The binder covers a surface of loops, helices and a short stretch of strand on a C40 family peptidase from Methylococcaceae. Aromatic side chains lie there among small polar residues and positively charged ones.

The target's sequence: MLLVGCASTPPVPEVKRYPPVVTYALSLQGAPYRWGKASPEEGFDCSGFVQHVYAQQGIRIPRTVSEMAVALPQVSKSDLHAGDLVLFNTVRNKASHVGLYIQDRKFIHAPSSRAGKVQISSLENQYWRQRFIGVRRPNGLEE

The starting design, a helical minibinder of 64 residues: DDDDLDEDELDSRLDEKLQDFYFFVYEKSGDAKKADRLLNEAARRYGDSYRKFMRFFRRFEAAN

The predicted pose of the binder on its target:
């Protein structure tokens, strides 16, 4: 008999208040992955997902990962905030994947057709850790 | 048939499918180092052709 004595979820405190961009991104968890698409109605690829999420906040960002890498303000990895974009080069040494940072080394993204849906992954996972290339912060607040 | 696809479209889909391959190996083996090694070998051998990679991947899946 242990449920009562361990009832609470101690590692998840009364949830930190996320910025609206993160709250909206999380609401799309489970939306289908669709290459080349950027809407809840059609589905999302990786850059279409984050573009849509920011568009709902009134913020325009580029459609492709390579354009995001060039155009958006760069942020140090040590200064990561909820809502920042995390960029990866998956194989061919170019910015080719993007997600939206949440907290605790986790990000939400539309990863691939096989994964099938918008989901949360970890920067501590060996695949993503080894391919991480940088952080970008939409809004134009800095720079 | 696949010859009708744009080269940029094929390139973008190849990056996604290489990700799929990594996680397929990882799911089957529980071994991230093996998955990374096999991904790097597949990318080296087939990483310039979506069609060649997908032929390999489908056969790899069927055998595993």
């Amino acid at each position: 008999m242990l449920l009562v004595g361990c009832a609470s979820t101690p590692p998840v405190p009364e949830v930190k208040r996320y910025p609206p961009v993160v709250t909206y991104a999380l609401s799309l968890q489970g939306a289908p992955y669709r290459w080349g698409k950027a809407s809840p109605e059609e589905g999302f690829d990786c850059s279409g997902f984050v573009q849509h999420v920011y568009a709902q906040q009134g913020i325009r960002i580029p459609r492709t990962v390579s354009e995001m890498a060039v155009a958006l303000p760069q942020v140090s990895k040590s200064d990561l905030h909820a809502g920042d974009l995390v960029l990866f080069n998956t194989v061919r040494n170019k910015a080719s994947h993007v997600g939206l940072y949440i907290q605790d080394r986790k990000f939400i993204h539309a990863p691939s057709s096989r994964a099938g849906k918008v989901q949360i992954s970890s920067l501590e996972n060996q695949y993503w850790r080894q391919r991480f290339i940088g952080v970008r912060r939409p809004n134009g607040l800095e720079e | 048939d696949d010859d009708d696809l744009d080269e940029d479209e094929l390139d973008s889909r190849l990056d996604e499918k290489l990700q799929d391959f990594y996680f397929f190996v990882y799911e089957k083996s529980g071994d991230a180092k093996k998955a990374d090694r096999l991904l790097n070998e597949a990318a080296r051998r087939y990483g310039d052709s979506y069609r060649k990679f997908m032929r390999f991947f489908r056969r790899f899946e069927a055998a595993n």

The binder's first helix runs from the target's Trp35, past Val91 and the loop from Pro111 to Ala115, to Tyr127. Changes fall in this helix unless otherwise noted. All structures and binding effects here are computed, not measured.

Round 1 makes Ser12→Glu, replacing a serine that only grazes the target's Trp35. Predicted affinity is far higher, and this becomes the working design. The glutamate rests against the target's Trp35, Thr64, Val65 and Ser96 and hydrogen bonds to Ser47 and the Val65 backbone. Here its reach apparently outweighs repulsion from the target's nearby Asp45.

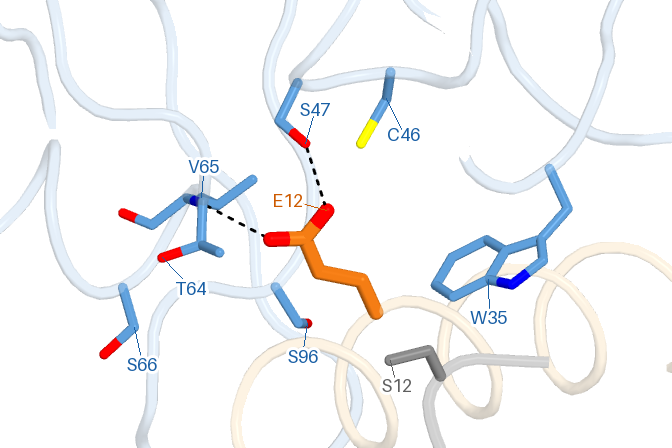
Ser12→Glu, with the old side chain gray, the new one orange, and target residues including Trp35, Ser47 and Val65 blue. Here and below, any dashes link polar atoms that lie close in one sampled model; only those that persist from model to model count as bonds in the text.

Round 2 tries Gln19→Ile + Asp20→Tyr. The glutamine hydrogen bonds to the target's Pro111 backbone and lies against Tyr127 and Trp128, while the aspartate bonds to Ser112 and touches Arg114. The model expects binding to fall sharply. No reliable placement emerges, though losing both hydrogen bonds is a plausible cause.

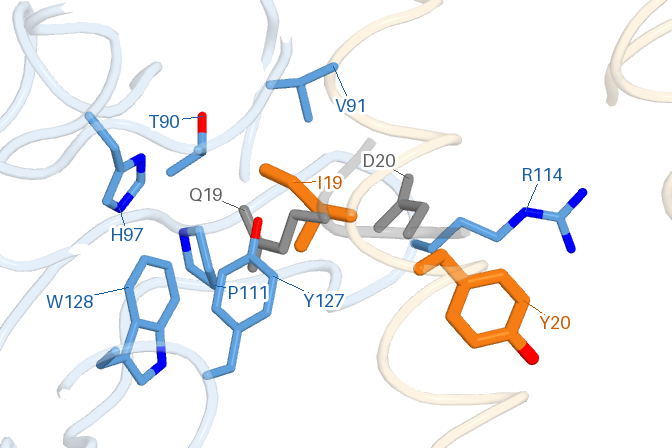
Gln19→Ile + Asp20→Tyr with the target's Pro111, Arg114, Tyr127 and Trp128.

Round 3, Tyr22→Lys, replaces a ring that rests on the target's Tyr127. With this change, recognition is predicted to deteriorate greatly. The binder's position is again uncertain, but a flexible, charged chain is probably a poor substitute for contact between rings.

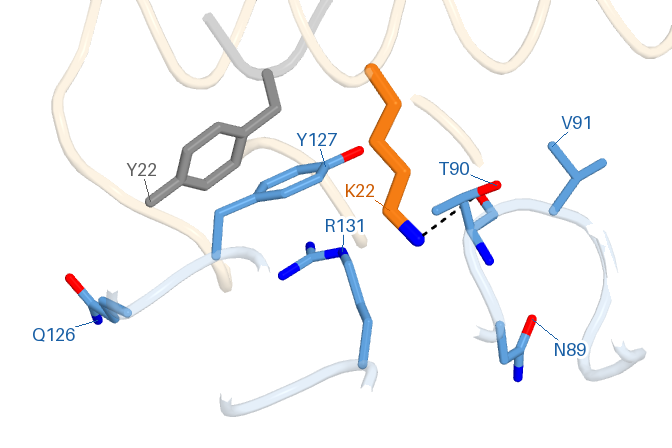
Tyr22→Lys with the target's Tyr127 and Arg131.

Round 4 makes Leu18→Tyr, where the leucine touches the target's Thr90. This greatly weakens modelled binding. The tyrosine meets the target's Val91 and Arg92, while binder Asp8 leaves Thr64 and Ser66 and binder Glu12 loses its bond to Val65. Accommodating the hydroxyl-bearing ring may displace the helix.

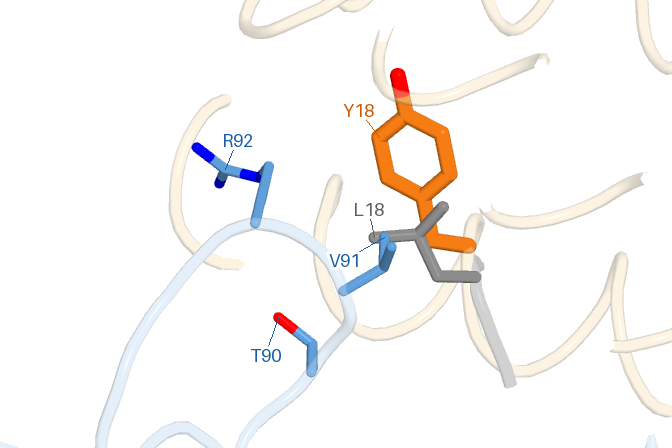
Leu18→Tyr with the target's Thr90, Val91 and Arg92.

Round 5 tries Glu12→Met + Asp15→Asn. The glutamate hydrogen bonds to the target's Ser47 and Val65, the aspartate to Thr90 and Ser96. Computed affinity is lower than the working design's. Methionine keeps most of the packing without the hydrogen bonds, and asparagine keeps the aspartate's contacts. The lost bonds or either lost charge could be responsible.

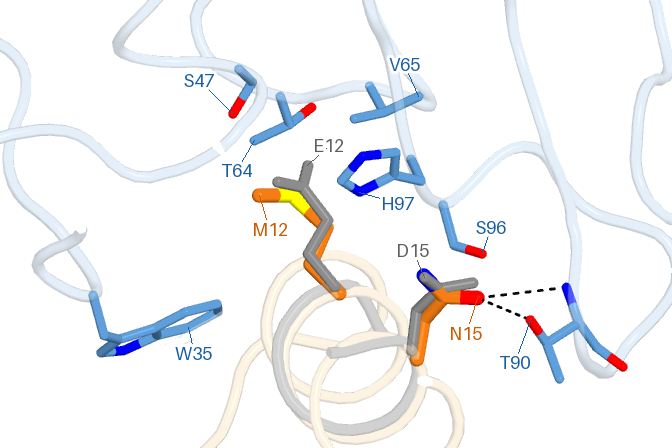
Glu12→Met + Asp15→Asn with the target's Ser47, Val65, Thr90 and Ser96.

Round 6 brings Asp11→Tyr + Leu18→Phe. The aspartate forms salt bridges with the target's Arg92 and Lys94, and the leucine touches Thr90. The model expects binding to rise, and both changes enter the working design. Both rings, along with binder Leu14, now lie against the target's Val91, and the tyrosine also touches Lys94. A hydrophobic cluster around the valine is the likely benefit, though neither change can be credited alone.

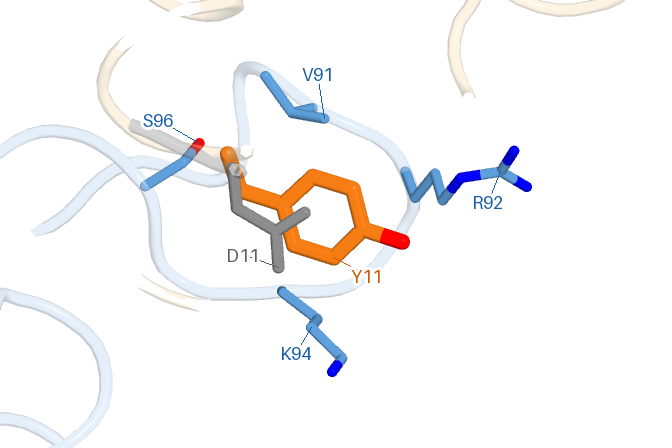
Asp11→Tyr with the target's Val91, Arg92 and Lys94.

Round 7 tries Asp8→Val + Phe57→Leu. The aspartate touches the target's Thr64 and hydrogen bonds to Ser66, near the like-charged Glu67. The phenylalanine, in the third helix, rests on the target's Arg114. Should both be changed, recognition is predicted to deteriorate. Valine keeps only the Thr64 contact and leucine finds no lasting partner, so either loss may outweigh any relief from repulsion.

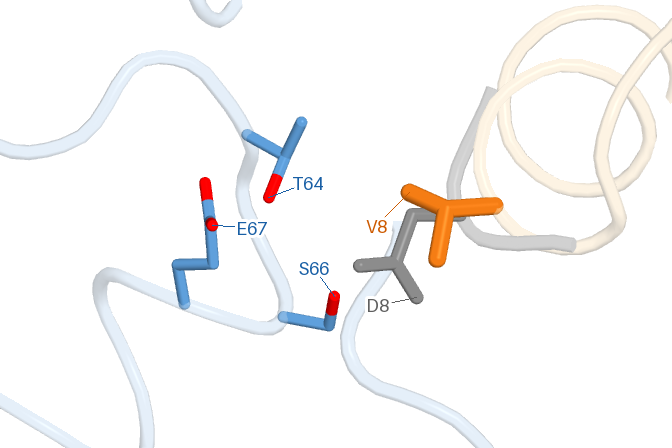
Asp8→Val with the target's Thr64, Ser66 and Glu67.

Round 8 makes Tyr11→Asp + Phe23→Glu. The tyrosine lies against the target's Val91 and Lys94, the phenylalanine against Tyr127. The pair weakens predicted binding. Aspartate still touches Val91 and forms a salt bridge with Lys94, but glutamate only brushes Arg114. One salt bridge seems too little return for two aromatic surfaces.

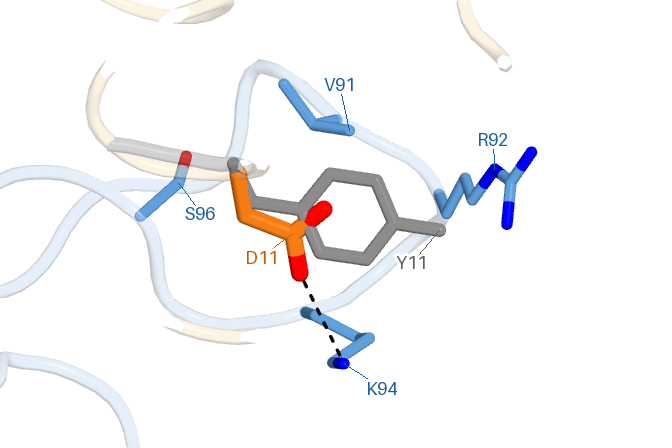
Tyr11→Asp with the target's Val91 and Lys94.

Round 9 tests Asp20→Leu, where the aspartate hydrogen bonds to the target's Ser112 and touches Arg114. Predicted affinity is far lower. Leucine still meets Arg114 but cannot bond to the serine, and binder Gln19 loses a hydrogen bond to the target's His97. This loop appears to need a polar, perhaps acidic, partner.

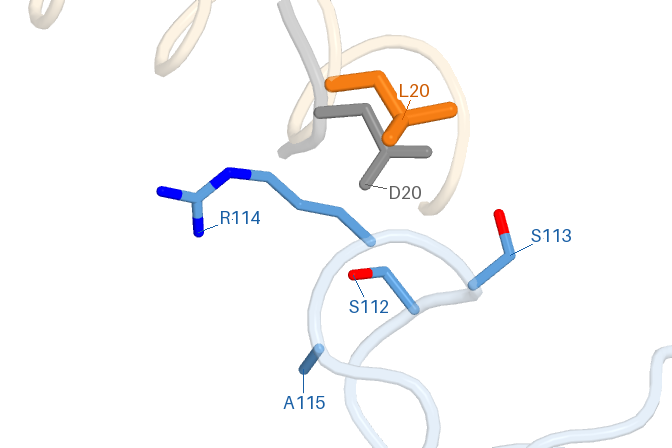
Asp20→Leu with the target's Ser112 and Arg114.

Round 10 tries Tyr11→Gln + Arg13→Gly, replacing the ring on the target's Val91 and Lys94 and an arginine lying on Trp35. The model expects binding to fall steeply. Glutamine retains only Lys94, and glycine hardly reaches Trp35. Lost packing and glycine's tendency to loosen helices may both contribute.

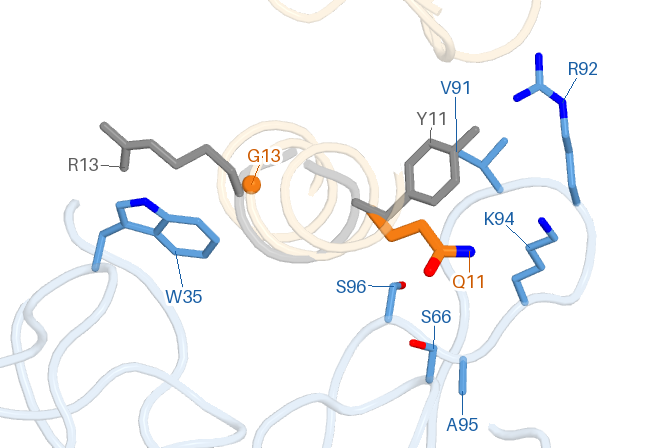
Tyr11→Gln + Arg13→Gly with the target's Trp35, Val91 and Lys94.

Round 11 makes Tyr11→Asp + Ala32→Pro. The tyrosine covers the target's Val91 and Lys94, while the alanine, in the second helix, skims Gln126. With these changes, recognition is expected to deteriorate. Aspartate forms salt bridges with Arg92 and Lys94, and proline settles against Gln126. Losing the ring is again a suspect, but proline could also disturb its helix.

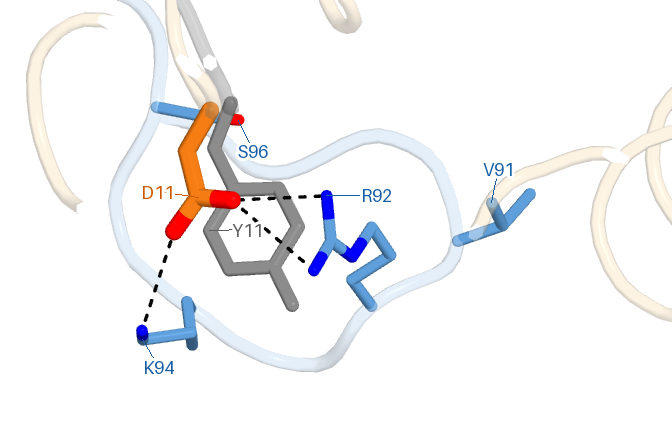
Tyr11→Asp with the target's Val91, Arg92 and Lys94.

Round 12, Arg13→Phe, exchanges the arginine on the target's Trp35 for a ring. This weakens modelled binding. Phenylalanine also rests on Trp35 and further contacts appear elsewhere, so the contacts do not explain the decline.

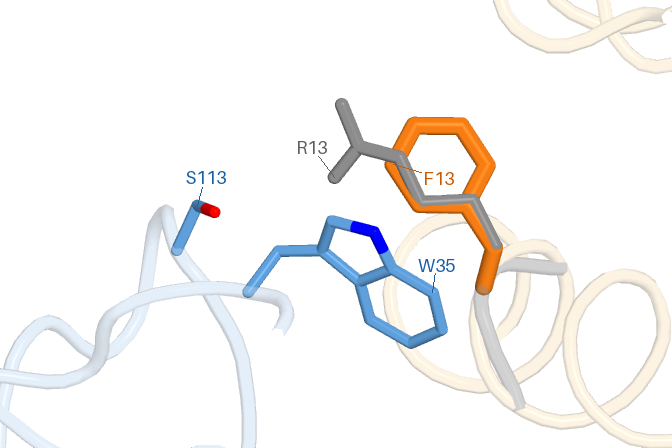
Arg13→Phe with the target's Trp35 and Ser113.

Round 13 tries Glu16→Lys + Leu39→Glu. The original glutamate touches the target's Tyr33 and Ser112 and hydrogen bonds to Ser113, while the leucine, in the second helix, grazes Tyr127 and Arg131. Computed affinity is far lower. Lysine turns toward the target's Cys46, Ser96 and His97, and the new glutamate pairs with Arg131. The Ser113 bonds vanish, and binder Tyr11 and Leu14 leave Val91, losses that probably outweigh the gains.

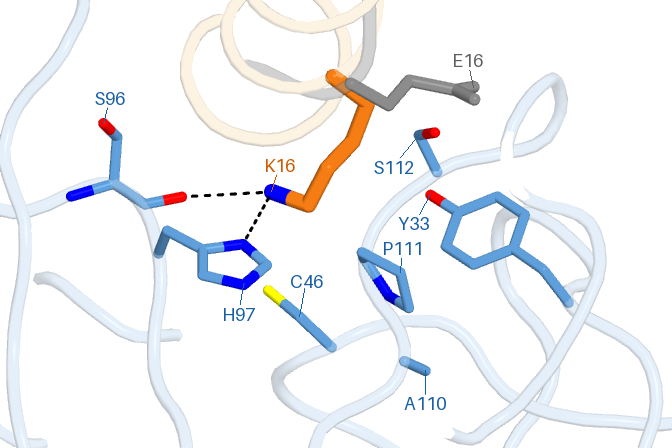
Glu16→Lys with the target's Tyr33, Cys46, His97 and Ser112.

Round 14 makes Phe23→Met + Ala32→Lys. The phenylalanine rests on the target's Tyr127, and the alanine skims Gln126. The model expects binding to hold about level, and the working design stays as it is. Methionine moves to the target's Arg114 and Ala115, perhaps an even trade, while lysine remains at the margin.

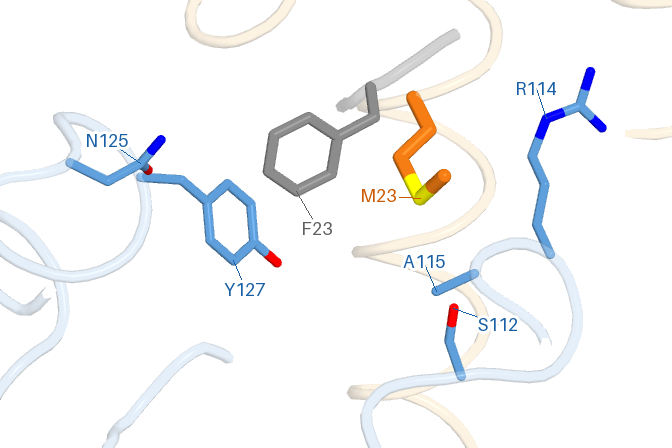
Phe23→Met with the target's Arg114, Ala115 and Tyr127.

Round 15 tests Leu14→Pro, where the leucine touches the target's Val91. Should this change be made, recognition is predicted to deteriorate severely. Proline keeps no stable contact, and binder Glu7 and Asp8 lose contacts with the target's Lys94 and Thr64, respectively. Lacking a backbone amide hydrogen, proline probably distorts the main binding helix.

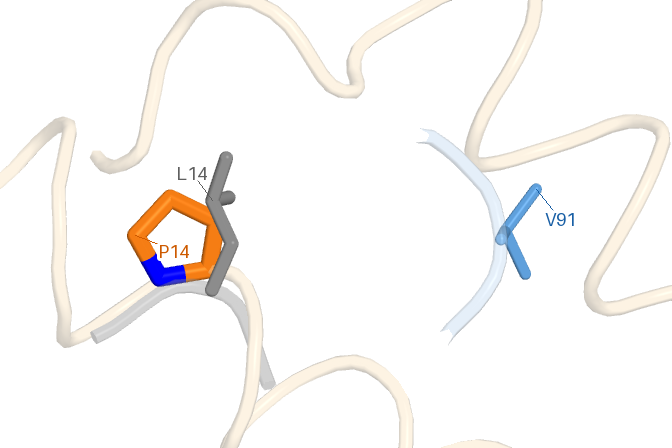
Leu14→Pro with the target's Val91.

Round 16 brings Phe23→Leu + Asn40→Lys. The phenylalanine lies on the target's Tyr127, and the asparagine, in the second helix, scarcely reaches Arg131. The pair strengthens predicted binding and joins the working design. Leucine fits against the target's Arg114 and Ala115, and lysine hydrogen bonds to Gln130. Methionine made similar contacts in a pair that brought no gain, which hints at a role for the lysine without isolating it.

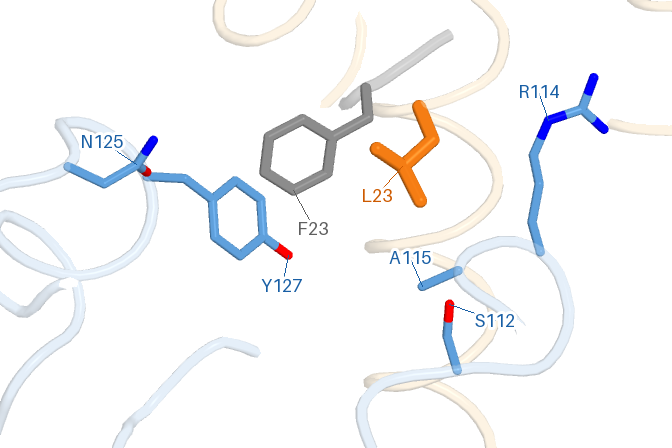
Phe23→Leu with the target's Arg114, Ala115 and Tyr127.

Round 17 makes Glu12→Ser, replacing the glutamate that touches the target's Trp35 and Thr64 and bonds to Ser47 and Val65. Predicted affinity is about the same, and the working design keeps glutamate. Serine hydrogen bonds to Trp35 instead. The contacts do not readily explain the contrast with round 1, though the intervening changes may have made the glutamate dispensable.

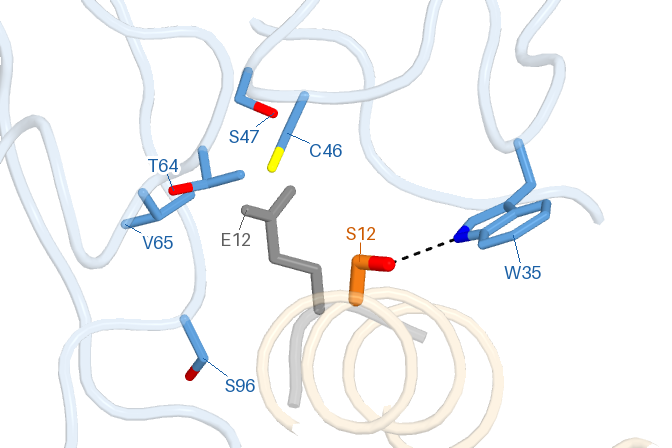
Glu12→Ser with the target's Trp35, Ser47 and Val65.

The best design overall carries Asp11→Tyr + Ser12→Glu + Leu18→Phe + Phe23→Leu + Asn40→Lys. Its interface is modelled with confidence, and its predicted binding is far better than the starting design's.

Its sequence: DDDDLDEDELYERLDEKFQDFYLFVYEKSGDAKKADRLLKEAARRYGDSYRKFMRFFRRFEAAN

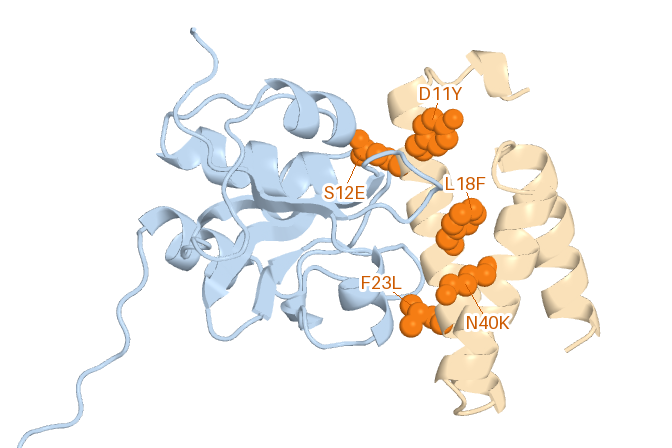
The final complex, with the target pale blue, the binder pale orange, and side chains that differ from the start as orange spheres.

Against this target, the predictions favor an unbroken first helix that combines polar anchors with hydrophobic patches. Binder Asp15, Glu16, Gln19 and Asp20 supply hydrogen bonds to the target's Ser96, His97 and the loop from Pro111 to Arg114, with the clearest evidence for Asp20. Binder Tyr11 and Phe18 are favored together around the target's Val91, as are binder Tyr22 against Tyr127 and binder Arg13 against Trp35. Leucine at binder position 23 does well alongside lysine at 40. Glutamate at 12 helps greatly in the starting design, but serine serves about equally in the final one.

The predictions disfavor proline at binder position 14, phenylalanine at 13, lysine at 22 and, in the one setting tried, tyrosine at 18. They also argue against trading hydrogen-bonding side chains for hydrophobic ones, or giving up the packing around the target's Val91 for extra salt bridges.